User: The target is a YbaB/EbfC family DNA-binding protein from Planosporangium, possibly just one domain of it. Where does my 83-residue minibinder sit?

Target sequence: MQADLAEATACGASRSGRVRARTGPGGGVLGLHIEPAAMGLSPEELAAEVTEAISAAQHAYGVLADKIMAPVLGFRSTIGGPAVG

Starting binder: SDEELEEKLLSLNPEFAEEFFRVRRARRGEGDDDDDDDDEELFEVFVRILPAIFPDPETSKTLVRRARRYFREFLPEVRKRAA

In silico complex, binder last:
């Protein structure tokens, strides 16, 4: 169990798959990868693809973070009170 | 404040900055004589993606207003700091 929330990362891609993003804690963007197929896009189209990839990666991070935190939150919830939180 | 925003921008991951410079070089191969034109296209991309990178509205609004300066000055600095 080395997948701490602080070390967790997730990836997402635009629907076309031409842009991929990687996100980490707090939904922070760690990196982008832009395929050669995207190099002919207009700036507006490329920005839309990047935004899609970032949003997908941020969503994936949230799912991963929920999975990491679920055992911890369940453990703390069984105790009750603020210390649970 | 401008100081908090500069620190947030300077904390960007260097892989992110490197990808932008790679894209700049790839697009420059088609218009090989003028950095300003290639920078303007990449600038438009950068400005449009800022709200996704920095979802805090105060941060993203300020960065959009100052994006040309930040694009030219701070992305390279972020890459250099991470090295």
């Amino acid at each position: 169990m080395q997948a701490d929330l602080a070390e967790a990362t997730a990836c997402g891609a635009s629907r076309s798959g031409r842009v991929r993003a990687r996100t980490g804690p707090g939904g922070g963007v760690l990196g982008l990868h832009i395929e050669p197929a995207a190099m002919g896009l207009s700036p507006e189209e490329l920005a839309a693809e990047v935004t899609e990839a970032i949003s997908a990666a941020q969503h994936a991070y949230g799912v991963l973070a929920d999975k990491i935190m679920a055992p911890v939150l369940g453990f703390r919830s069984t105790i009750g009170g603020p210390a649970v939180g | 404040s401008d100081e908090e925003l500069e620190e947030k921008l300077l904390s960007l991951n260097p892989e992110f900055a490197e990808e932008f410079f790679r894209v700049r070089r790839a697009r420059r191969g088609e218009g090989d004589d003028d950095d300003d034109d290639d920078d303007e296209e990449l600038f438009e991309v950068f400005v449009r993606i800022l709200p996704a990178i920095f979802p805090d509205p105060e941060t993203s609004k300020t960065l959009v207003r100052r994006a040309r300066r930040y694009f030219r000055e701070f992305l390279p600095e972020v890459r250099k700091r991470a090295a």

Advisor: Its first helix lies along the target strand around V29 to I34 and reaches M39. Its second meets the target helix running from P43 to Q58. All structures here are computed, so read every effect on binding as a prediction, not a measurement.

User: What does E19→M + A52→R do to the binder?

Advisor: It gives a poorer predicted binder, so the start remains the current lead. E19 lies against target L32, H33 and I34, and A52 against T51 and I54. Arginine may crowd that helix, but the variant has no reliable pose to check.

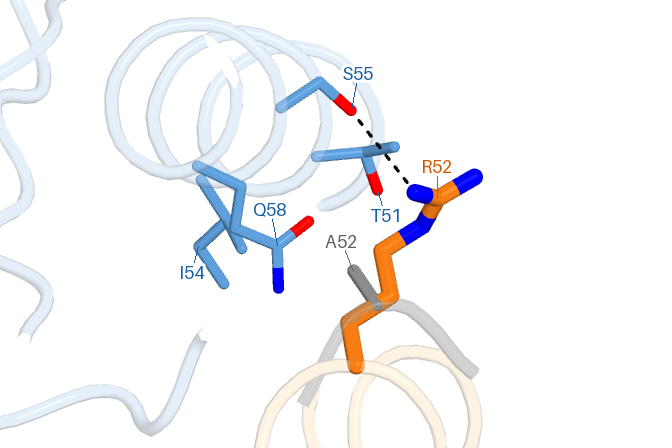
A52→R near target T51, I54, S55 and Q58, with the old side chain gray, the new one orange and the target blue. Dashes in these pictures mark polar contacts in a single prediction; the discussion ignores those that don't recur across predictions.

User: And E7→A + E19→A + R48→E?

Advisor: The predicted effect is negative, and the placement is uncertain. Binder E7 has no steady contact, while alanine gives up E19's hydrogen bond to the target's I34 backbone. R48 touches target E44 and A47, so reversing its charge could cause repulsion, though the trial doesn't isolate that.

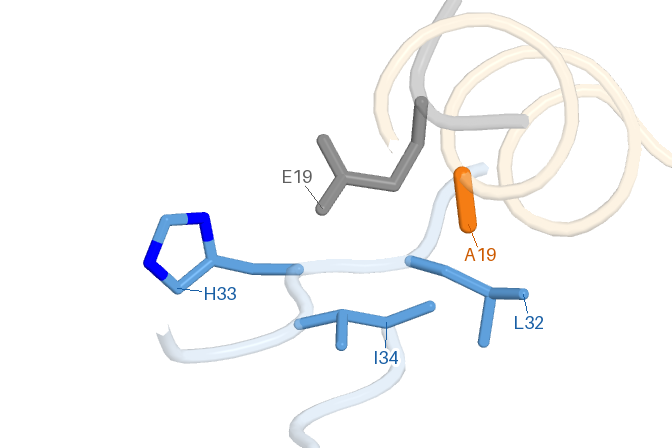
E19→A overlaid on the earlier pose, with target L32, H33 and I34.

User: What about V45→P?

Advisor: It is inferior by the score, with no dependable pose. Binder V45 nestles against target P43, L46 and A47. Proline lacks the backbone hydrogen a helix needs, so it probably distorts the second helix at this contact.

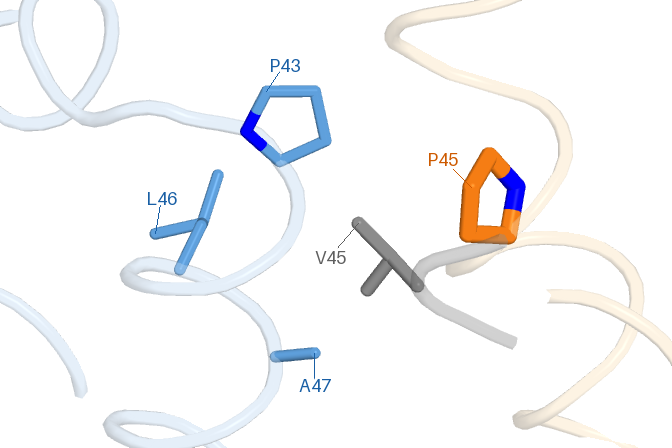
V45→P beside target P43, L46 and A47.

User: How does E19→S + R27→L fare?

Advisor: This is a poorer predicted binder. R27 hydrogen-bonds to the target backbone at M39 and L41, which a leucine side chain cannot do, and serine shortens position 19. Without a trustworthy pose, the cause stays open.

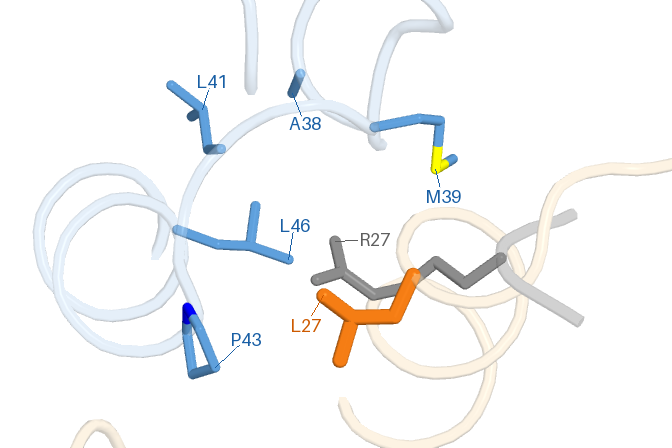
R27→L overlaid on the earlier pose, near target M39, L41 and P43.

User: And F16→G + F20→M + R27→N?

Advisor: The predicted effect is negative, and no clear pose emerges. Both phenylalanines cover target L32, and F16 also touches V29. Losing their rings plausibly strips away hydrophobic packing, while glycine loosens helices and asparagine lacks R27's reach.

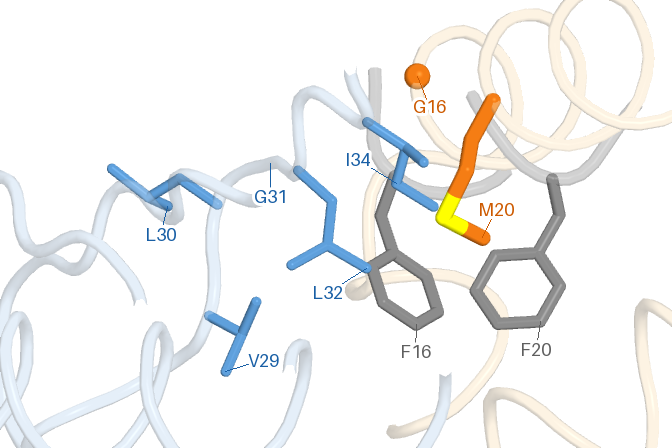
F16→G and F20→M overlaid on the earlier pose, with target V29, L32 and I34.

User: What happens with V23→A?

Advisor: It makes a better predicted binder and becomes the current lead. Alanine keeps valine's contacts with target I34 and M39. Around it, binder F20 moves from target L32 to M39 and L46, and R24 gains M39, while F16 loses V29 and A26 loses M39. The smaller side chain seems to let the helix settle differently.

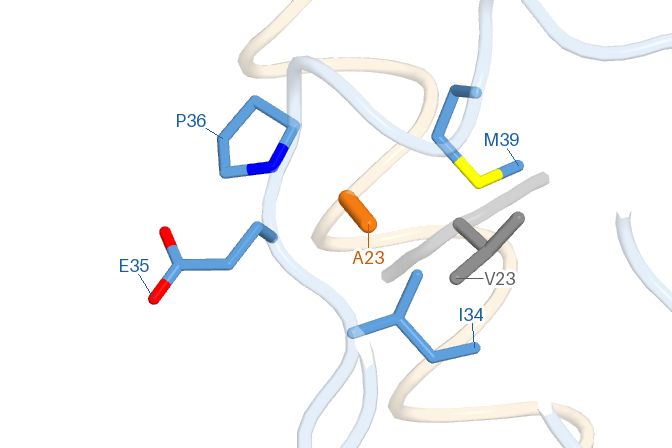
V23→A with target I34, P36 and M39.

User: On that design, what about K8→W + E19→A?

Advisor: The pair is superior by the score and carries forward. K8 has no steady contact, whereas tryptophan hydrogen-bonds to the target's G27 backbone. A19 still touches target L32, H33 and I34 without glutamate's hydrogen bonds. Binder S11 and E15 gain contacts with target V29, though a few others disappear. E19→A also appears in an earlier losing combination, so its own contribution is unclear.

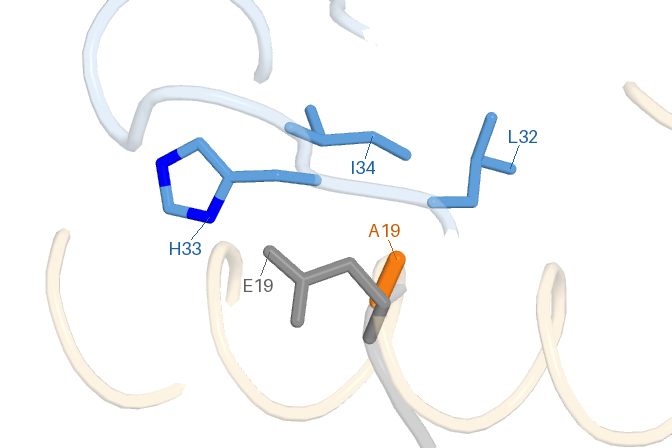
E19→A against target L32, H33 and I34.

User: How about R27→P + I49→V?

Advisor: The result is inferior by the score. Proline loses R27's contact with target M39 and may disturb the helix. V49 still meets target A47 and V50 with less bulk, and binder F16 loses target I34. Either replacement could be responsible.

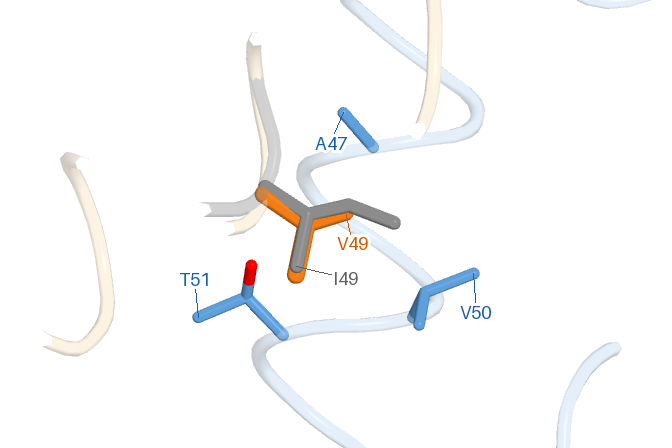
I49→V near target A47, V50 and T51.

User: And F16→M + R24→M?

Advisor: The predicted effect is strongly negative, with no reliable placement. In the current lead, F16 sits among target L32, I34 and V50, and R24 leans on M39. Flexible methionine may fill that hydrophobic patch less well than a ring.

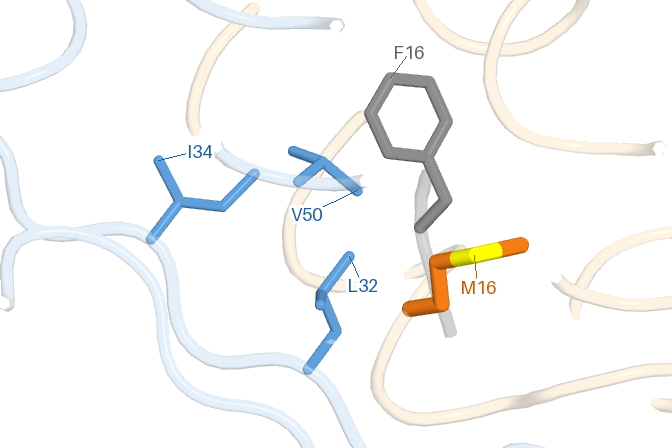
F16→M among target L32, I34 and V50.

User: What does E15→T + F16→L + A19→V give?

Advisor: A far poorer predicted binder, without a credible pose. Together these positions cover the target strand from V29 to I34. Threonine and valine branch near the backbone and suit helices less well, and leucine removes the ring, so several causes are possible.

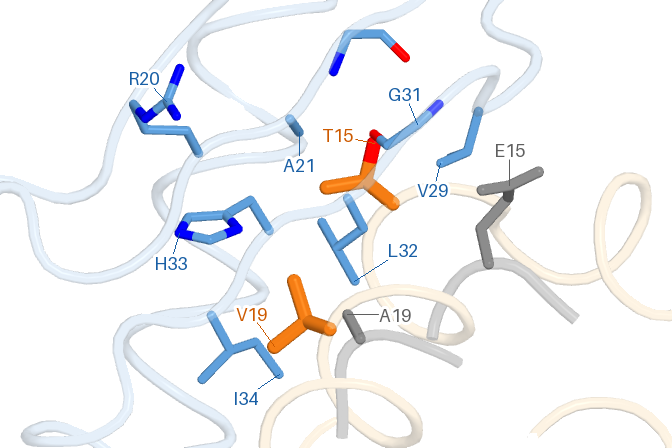
E15→T and A19→V overlaid on the earlier pose, along target V29, G31, L32, H33 and I34.

User: What about F20→I?

Advisor: It is far inferior by the score and has no convincing pose. F20 spans target M39 and L46. Isoleucine is also hydrophobic, so this lone replacement suggests that the ring's reach or shape matters.

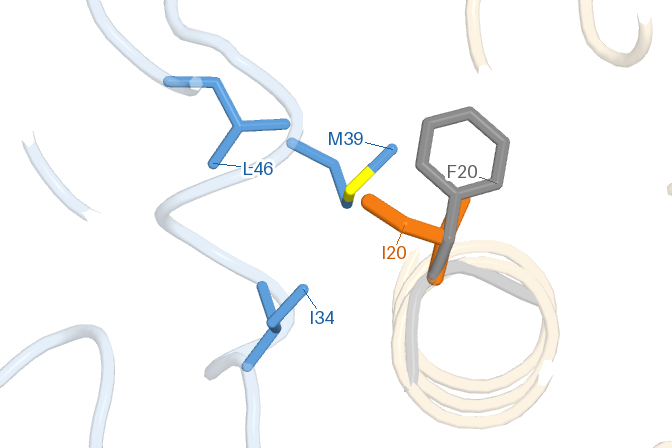
F20→I near target I34, M39 and L46.

User: And R27→V + I53→R?

Advisor: The predicted effect is heavily negative, and the pose is unresolved. R27 touches target M39, and I53 rests on target I54. Arginine would put a charge against that nonpolar side chain, though valine may share the blame.

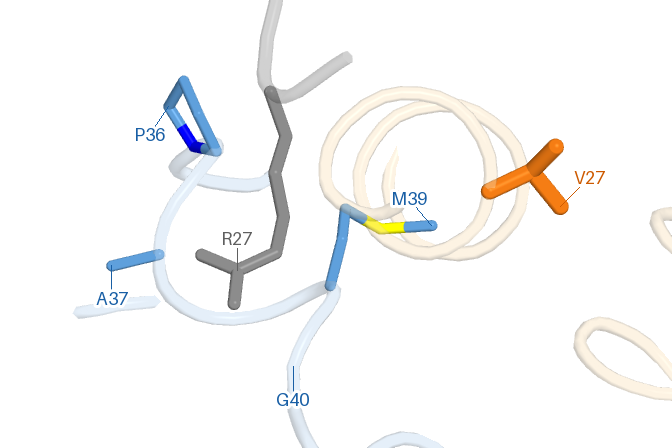
R27→V overlaid on the earlier pose, near target P36, M39 and G40.

User: How does L12→F + R27→A do?

Advisor: This better predicted binder takes over as the current lead. F12 keeps leucine's contact with target V29 and also reaches I54. A27 keeps M39 and adds P36. Both extend the nonpolar contact, so neither earns sole credit, but arginine at 27 appears dispensable.

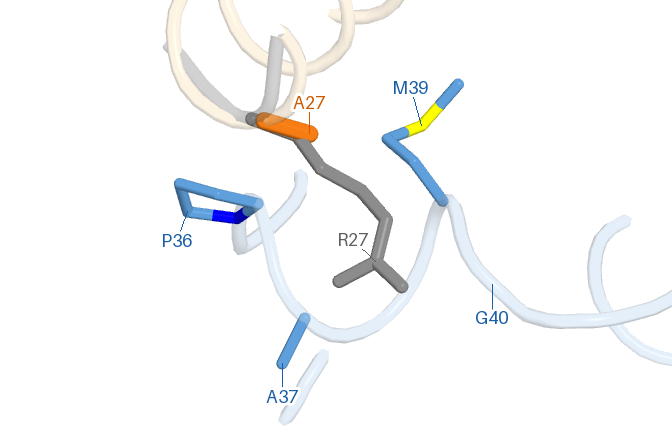
R27→A beside target P36, A37, M39 and G40.

User: What about S11→N + E44→R + I53→L?

Advisor: The predicted effect is positive, and all three are kept. L53 adds target T51 to isoleucine's contact with I54. N11 only grazes target V29, where serine brushes G28 and V29, and binder R44 touches target P43 as glutamate does. Leucine's fit is a plausible reason, but it isn't tested alone.

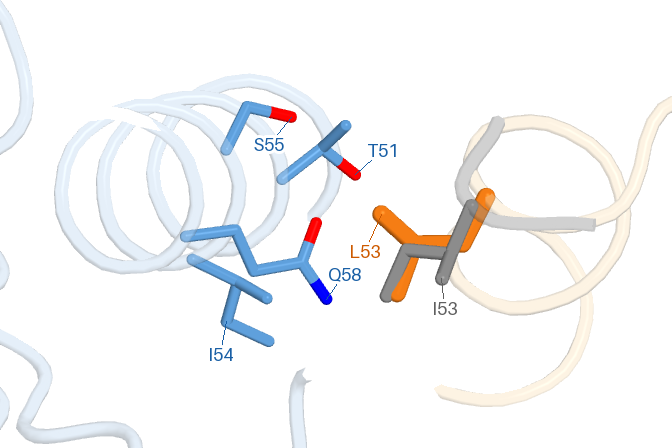
I53→L with target T51, I54, S55 and Q58.

User: And V45→K + R48→Q?

Advisor: That is a much poorer predicted binder, with no dependable pose. Lysine puts a charge where V45 meets target P43, L46 and A47, while glutamine removes a positive charge beside target E44. Both could hurt.

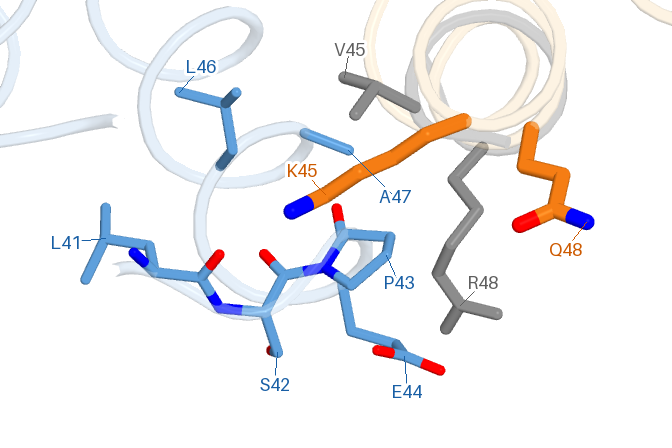
V45→K and R48→Q overlaid on the earlier pose, near target P43, E44, L46 and A47.

User: What does L50→I do?

Advisor: It is superior by the score and becomes the current lead. Neither side chain at binder position 50 steadily touches the target, so the contacts don't explain the gain.

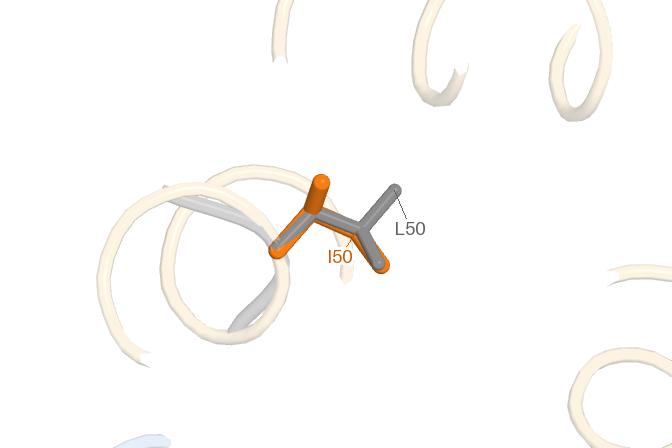
L50→I, with no target residue close enough to be drawn.

User: Which design is best overall?

Advisor: That last one, a far better predicted binder than the start, with a confidently modeled interface. It carries K8→W + S11→N + L12→F + E19→A + V23→A + R27→A + E44→R + L50→I + I53→L.

Final binder: SDEELEEWLLNFNPEFAEAFFRARRAARGEGDDDDDDDDEELFRVFVRIIPALFPDPETSKTLVRRARRYFREFLPEVRKRAA

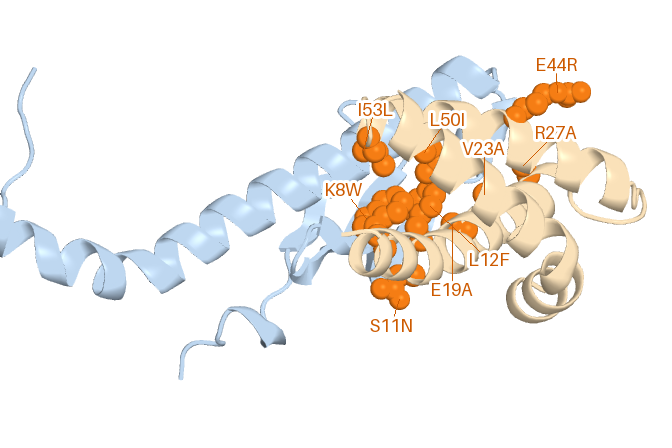
The final complex, with the target pale blue, the binder pale orange and side chains that differ from the start as orange spheres.

User: So what does this target want from a binder?

Advisor: The predictions favor a largely hydrophobic face mixing large and small side chains. On the first helix, aromatic W8 and F12 cover target V29, F16 covers L32, and F20 spans M39 and L46. Small alanines at 19, 23 and 27 lie against target L32, I34, P36 and M39. Of these, only positions 20 and 23 are tested alone.

On the second helix, they favor nonpolar V45, I49, A52 and L53 along the target helix from P43 to I54, with R48 beside target E44. They disfavor proline in the contacting helices and losing the ring at 20. Judging from combined replacements, they also argue against losing the ring at 16, placing charges at 45, 52 or 53, and removing the positive charge at 48.